# Mutating a minibinder against a nicotinamide-nucleotide amidohydrolase family protein

A site that combines a β-strand with a neighbouring helix poses a mixed chemical problem: a binder must satisfy backbone hydrogen bonds while accommodating both nonpolar and charged side chains. Here, such a site lay on a nicotinamide-nucleotide amidohydrolase family protein from an Actinomycetota bacterium.

Target sequence: MSSTRRGAARVVELLHANGKSICTAESITGGDLASALVDIAGASTVFAGGVTTYSLEAKRAVLGFSETELADGAVSAEVATYMAQRVRKLFGTDYALSTTGVAGPGPHRGVAQGTVWLGFASKTSSGAISVDLAGVRDLPTSGSARNVIREAAVTAALDLVFTQAVFDGLHPQT

Starting 75-residue minibinder: MLKTIIVEQKVDEDGRPYLEADVTVERKNPDGTVDREEERLRLYAEDGDGPFNFTYEDSMRVLRAAREEIKRRLR

Modelled complex:
Amino acid sequence: MSSTRRGAARVVELLHANGKSICTAESITGGDLASALVDIAGASTVFAGGVTTYSLEAKRAVLGFSETELADGAVSAEVATYMAQRVRKLFGTDYALSTTGVAGPGPHRGVAQGTVWLGFASKTSSGAISVDLAGVRDLPTSGSARNVIREAAVTAALDLVFTQAVFDGLHPQT
Amino acid sequence: MLKTIIVEQKVDEDGRPYLEADVTVERKNPDGTVDREEERLRLYAEDGDGPFNFTYEDSMRVLRAAREEIKRRLR
Repeated sequence: MSSTRRGAARVVELLHANGKSICTAESITGGDLASALVDIAGASTVFAGGVTTYSLEAKRAVLGFSETELADGAVSAEVATYMAQRVRKLFGTDYALSTTGVAGPGPHRGVAQGTVWLGFASKTSSGAISVDLAGVRDLPTSGSARNVIREAAVTAALDLVFTQAVFDGLHPQT
Repeated sequence: MLKTIIVEQKVDEDGRPYLEADVTVERKNPDGTVDREEERLRLYAEDGDGPFNFTYEDSMRVLRAAREEIKRRLR
């Protein structure tokens, strides 16, 4: 079982056991985070849905970002946090995850390839973490490298929400 | 009470990279006003040999430490 599948399975199991729900707002991962959750049997009990706001305009249209909020692009703590908070309110879930970053090839708006922000939101906490997926930066160029980074971002997002949920007091399956 | 936690790789005045957890705790008072407290925690590379780029595991370690500190303060 891949690390992504293990990560998705334990998130679905934890949320199901505690009667909690989750949704997603994805940029860099392009829908793969939602797909990873749906791959797990029983996901329908916890996964409400998600949005893929890949472009800046999609973030404006779907998640209500202003031009000012996006003036410096979307690869930041603030945008990742707002993506998670806003999608959580949109779907009415207990938890939300967001992803934004630079998969490559090369940098984007001066932000290095492999720079990723993962956002999270719940009723009592929200925020974002930056992750440097530098372990994948030296891979062969173009599509391979970018898709390895995108897959690593999915796995990291799943670990993030699992950690947050456990810290919130959710109990693993008993 | 609302907690906001941001973990970001930064560079100090000497050019050395570190991870910062920026934690904001908001508490709503009975009169409707909101108290905000902010705390920052720094973590440099563990063995002093860290690369200039922190890994995902480093960011998760700092996030967990920040969550534990919040828990201690709010007991």

All structures and binding effects were computed, and only experiments could confirm them. Initially, the binder's first strand paired with target residues T124 to S130, while its helix lay against the target helix bearing L160 and F167. Each step mutated the running best and was compared with it.

## Step 1: M to L at position 1, I to L at 6, E to H at 68

Binder M1 grazed target T124, I6 packed against target A77, W117, G127 and A128, and E68 met target F167. The variant was expected to be a weaker binder and was dropped. It could not be placed reliably, leaving the cause unresolved.

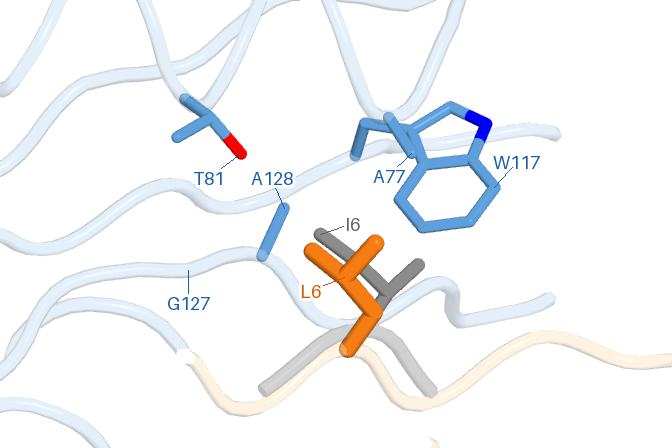
I to L at position 6 near target A77 and W117, with the old side chain gray, the new orange and target residues blue. These views use one predicted model apiece and draw its polar contacts as dashes; the text counts only contacts that most of the models share.

## Step 2: V to F at position 7, L to N at 63

Binder V7 made backbone hydrogen bonds with target A128 and S130 and rested against I129; binder L63 brushed target I129, L160 and Q164. A weaker binder was expected, so the starting design stayed. No dependable pose emerged, but phenylalanine may have crowded the paired strands.

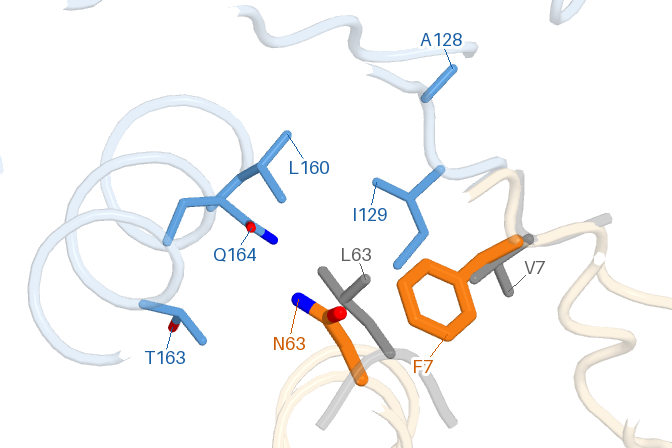
V to F at position 7 and L to N at 63, near target I129 and L160.

## Step 3: M to S at position 1, I to A at 6

These mutations shortened binder M1, near target T124, and I6, against target A77 and W117. This variant was also expected to bind more weakly and was discarded. Its placement was uncertain. Isoleucine's branched shape may have suited position 6, although position 1 changed both times too.

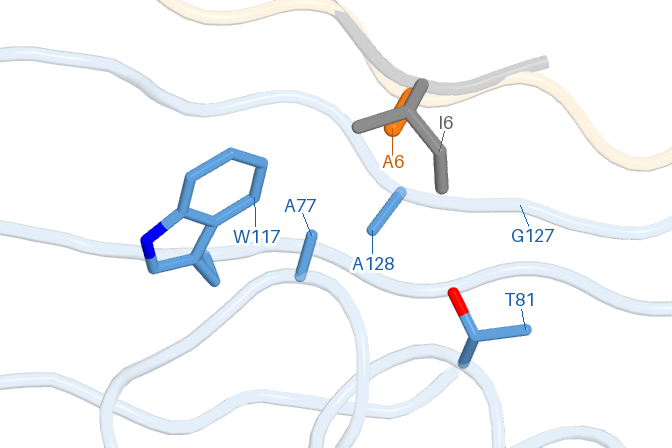
I to A at position 6, near target A77 and W117.

## Step 4: N to H at position 53, R to L at 67

Binder N53 contacted target D132, while R67 hydrogen-bonded to target Q164, lay against F167 and formed a salt bridge with D168. Expected binding was about the same, and neither mutation was kept. H53 only skimmed D132, and L67 retained just F167. Binder K3 took over the D168 salt bridge, possibly compensating.

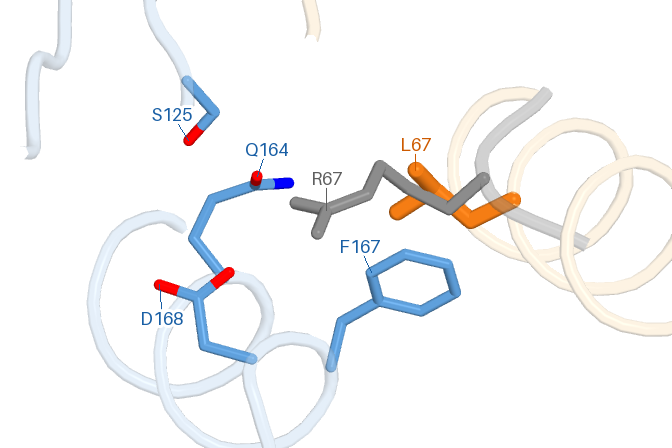
R to L at position 67, near target Q164, F167 and D168.

## Step 5: E to L at position 8, N to F at 53, S to L at 59

Binder E8 touched target W117, N53 touched target D132, and S59 hydrogen-bonded to the target's S130 backbone. The result was expected to be a far weaker binder and was rejected. No reliable pose was available, but leucine lacks serine's hydroxyl and may have left that backbone unsatisfied.

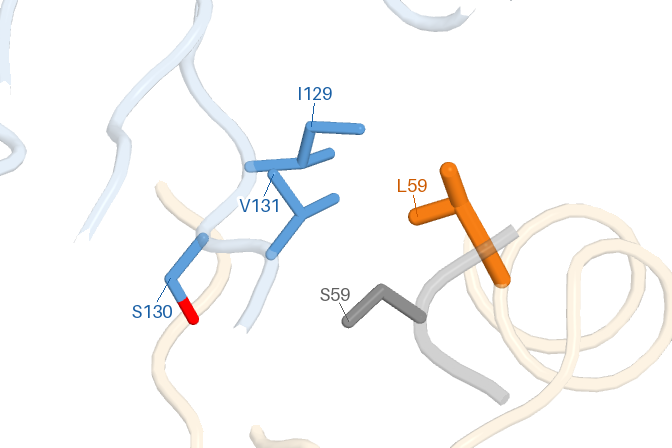
S to L at position 59, near target I129, S130 and V131.

## Step 6: K to R at position 3, L to E at 63

Binder K3 paired through its backbone with target T124 and S126, while L63 sat loosely beside target I129, L160 and Q164. A comparable binder was expected, and the running best stood. R3 preserved the pairing and reached target F167 and D168, but binder R67 lost its D168 salt bridge and E68 its F167 contact, suggesting an even exchange. E63 merely grazed Q164.

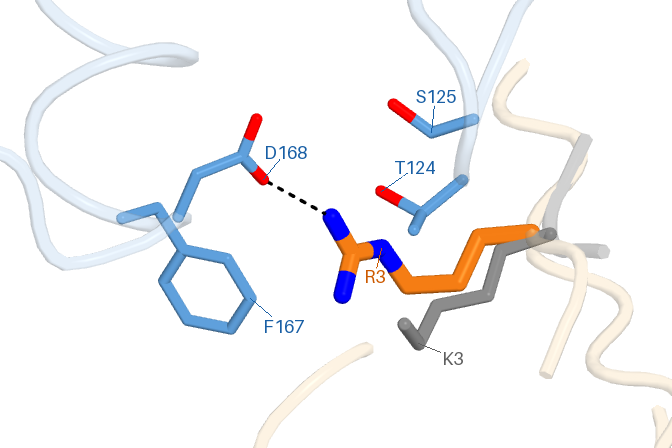
K to R at position 3, near target T124, F167 and D168.

## Step 7: I to H at position 5, S to M at 59

Binder I5 shared backbone hydrogen bonds with target S126 and A128, and S59 bonded to target S130. The mutations were expected to give a weaker binder and were dropped. The binding geometry was unresolved, though a larger side chain again replacing the serine hydroxyl plausibly contributed.

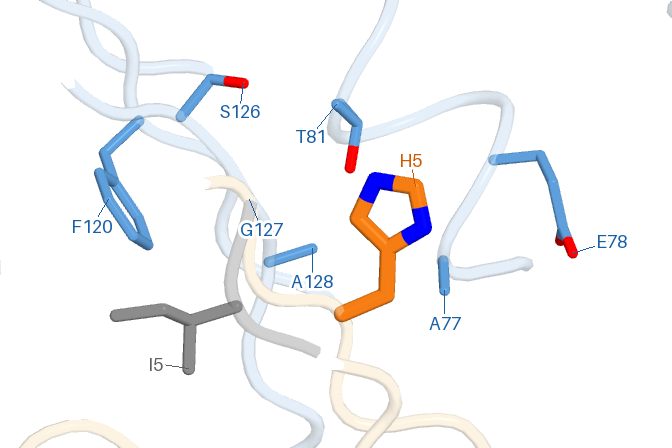
I to H at position 5, overlaid on the earlier design's pose, near target F120, S126 and A128.

## Step 8: E to T at position 8, R to Q at 67

Binder E8 lay against target W117, and R67 engaged target Q164, F167 and D168. Expected to be a weaker binder, this variant was not kept. T8 still touched W117, and Q67 retained Q164 and F167 but not the salt bridge. Binder L63 gained target F120, while L2 and I6 lost packing against target T124 and G127, respectively. Looser strand packing may have contributed.

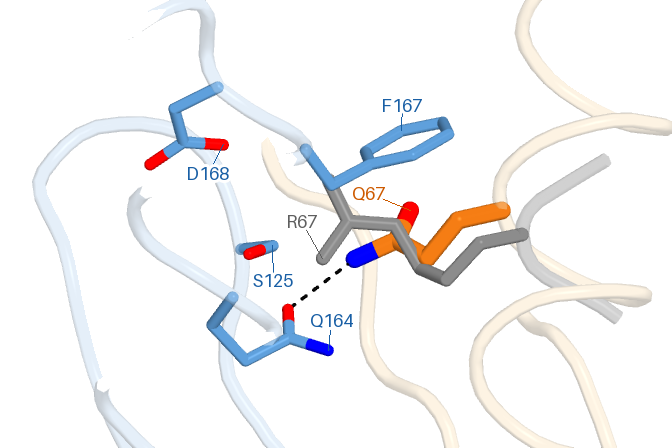
R to Q at position 67, near target Q164, F167 and D168.

## Step 9: N to R at position 53, Y to F at 56, L to F at 63

Binder N53 touched target D132, and L63 made only glancing contacts. Binder Y56 packed against target V131, A156 and D159, hydrogen-bonding to the last. The variant was expected to be a stronger binder and became the running best.

R53 added a salt bridge with D132, and F56 kept its packing without the hydrogen bond. F63 reached target F120, I129, L160 and T163, apparently filling a largely nonpolar space between strand and helix. Binder R67 also gained a hydrogen bond to target S125. No mutation's share was isolated.

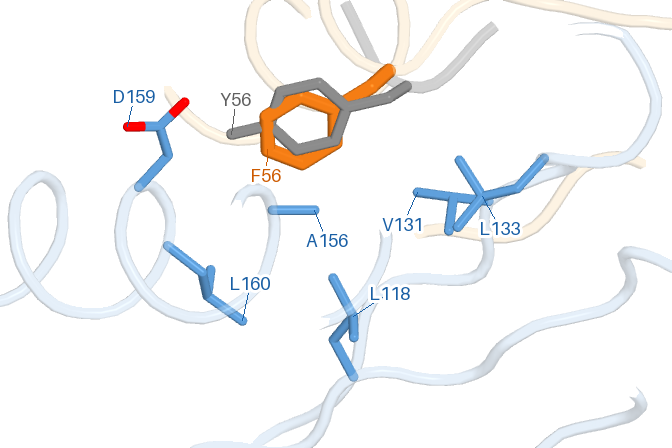
Y to F at position 56, near target V131, A156 and D159.

## Step 10: R to E at position 53, F to L at 63

Binder R53 paired with target D132, and F63 covered the patch around target F120. A weaker binder was expected, so both residues stayed. E53 made no lasting contact, perhaps repelled by the aspartate, and L63 hardly reached the target. Either loss could have mattered.

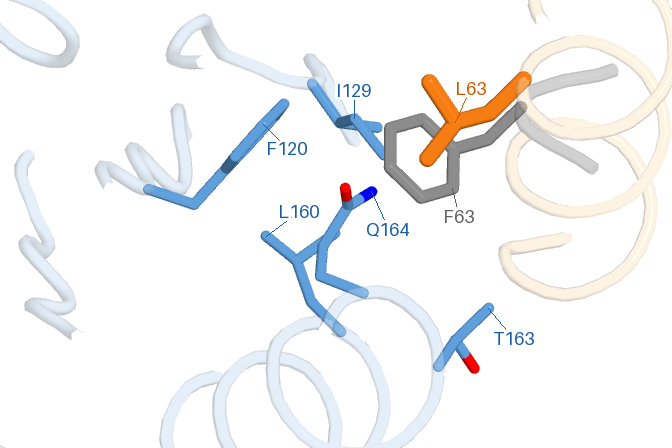
F to L at position 63, near target F120, I129 and L160.

## Step 11: I to M at position 5, S to W at 59, F to W at 63

Binder I5 and S59 hydrogen-bonded to the target strand, while F63 bridged strand and helix. This combination was expected to be a far weaker binder and was discarded. M5 maintained the pairing, W59 traded its hydrogen bond for packing against target I129, and W63 kept only target F120 and T163. Binder V7 lost a bond to target S130, and R53 its salt bridge, suggesting that the bulky indoles disturbed the fit.

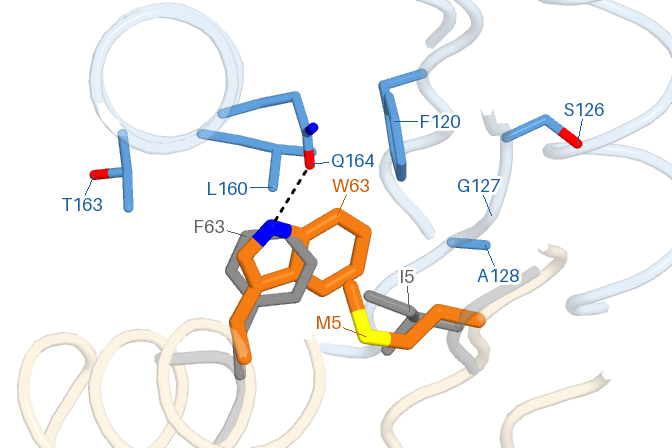
F to W at position 63 and I to M at 5, near target F120, A128 and T163.

## Step 12: V to F at position 7, E to W at 68

Binder V7 rested against target I129, and E68 had initially touched target F167. The expectation was a far weaker binder, leaving the running best unchanged. F7 kept its strand pairing and I129 contact, but W68 found no stable partner. Despite gains by binder M60 and K71, binder I6, F56 and S59 lost contacts with target A128, V131 and S130, respectively, consistent with crowding along the strand.

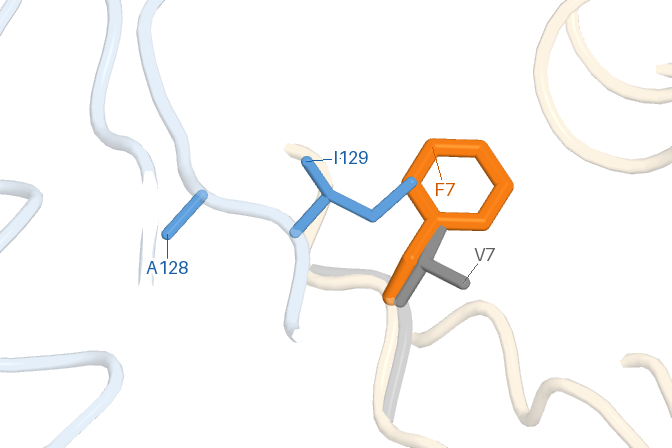
V to F at position 7, near target A128 and I129.

## Step 13: I to D at position 5, F to M at 56, S to V at 59

Binder I5 and S59 bonded to the target backbone, and F56 covered target V131, A156 and D159. The variant was expected to bind far more weakly and was rejected. No trustworthy pose explained this, although aspartate generally suits strands poorly and valine has no hydroxyl.

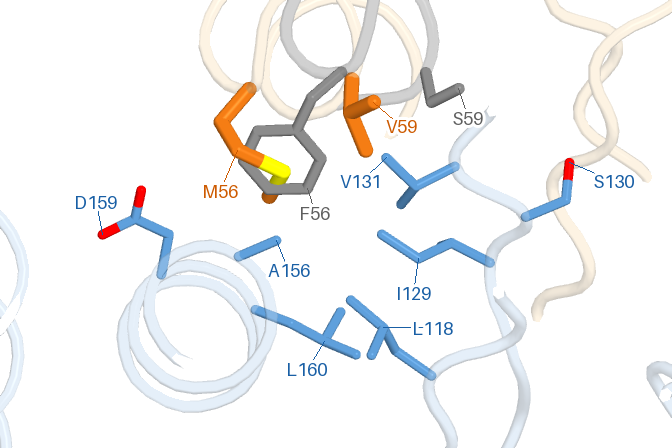
F to M at position 56 and S to V at 59, near target S130, V131 and A156.

## Step 14: L to K at position 2, R to N at 67

Binder L2 lightly touched target K123, T124 and S125, while R67 hydrogen-bonded to S125 and lay against target F167. Together, the mutations were expected to give a far stronger binder, which became the running best.

K2 remained peripheral, while N67 hydrogen-bonded to target Q164 and kept F167. Binder F63 gained packing against Q164, and K71 against F167. The shorter amide may have let the helices settle together, but lysine could also have suited the interface rim better than leucine.

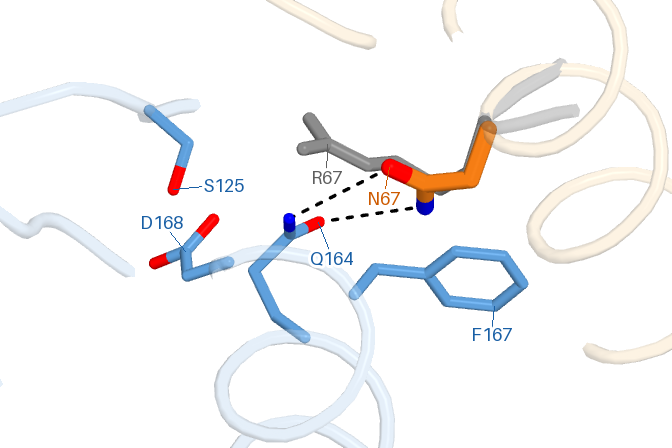
R to N at position 67, near target S125, Q164 and F167.

## Step 15: V to F at position 7, F to L at 63

Binder V7 and F63 both touched target I129, with F63 also reaching target F120, L160, T163 and Q164. A far weaker binder was expected, and neither mutation was retained. F7 stayed paired, but L63 held only L160 and T163. Binder M60 lost L160, and S59 again lost its hydrogen bond. A ring at position 7 apparently could not replace one at 63.

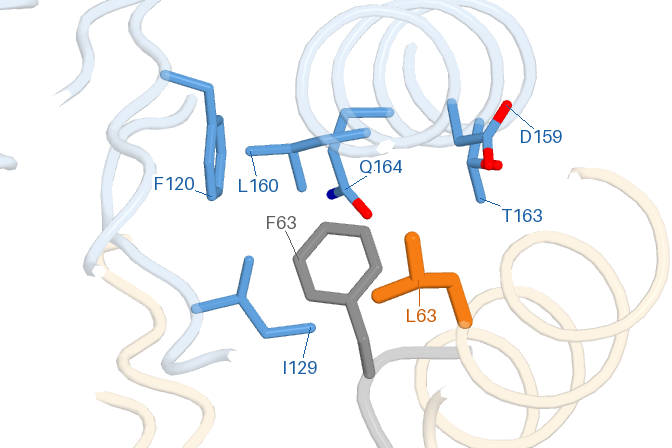
F to L at position 63, near target F120, L160 and Q164.

## Step 16: V to I at position 25, E to P at 46

Neither binder V25, in the second strand, nor E46, in a loop, consistently touched the target. The variant was expected to be a stronger binder and became the running best. The new residues also lacked steady target contacts, so the interface offered no explanation. Better internal packing or a stiffer loop may have helped.

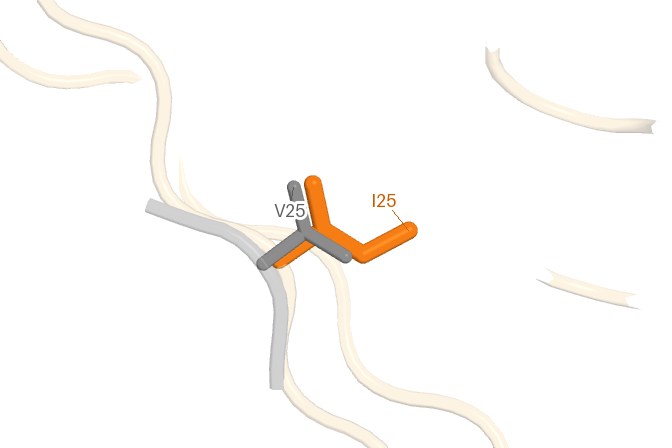
V to I at position 25, with no target residue close enough to draw.

## What the predictions favored

The best design combined the mutations of steps 9, 14 and 16 and was expected to be a far stronger binder than the starting design.

Final sequence: MKKTIIVEQKVDEDGRPYLEADVTIERKNPDGTVDREEERLRLYAPDGDGPFRFTFEDSMRVFRAANEEIKRRLR

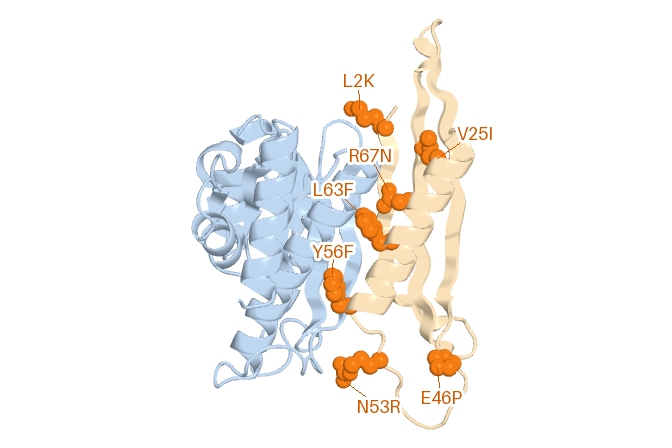
The final complex, with the target pale blue, the binder pale orange and side chains that differ from the start as orange spheres.

The predictions favored backbone pairing from binder positions 3, 5 and 7 to the target's T124 to S130 segment, with isoleucine at 6 against target W117 and compact valine at 7. On the binder helix, they favored small, hydrogen-bonding serine at 59 and phenylalanines at 56 and 63, the latter spanning target F120, I129 and L160. Positive R53 complemented target D132, and the short amide N67 met target Q164. Binder K2, I25 and P46 accompanied predicted gains with little or no direct contact.

The predictions disfavored variants carrying phenylalanine at 7, larger side chains at 59, glutamate at 53, or leucine or tryptophan in place of F63. Because mutations always came in groups, these single-position preferences remained inferences.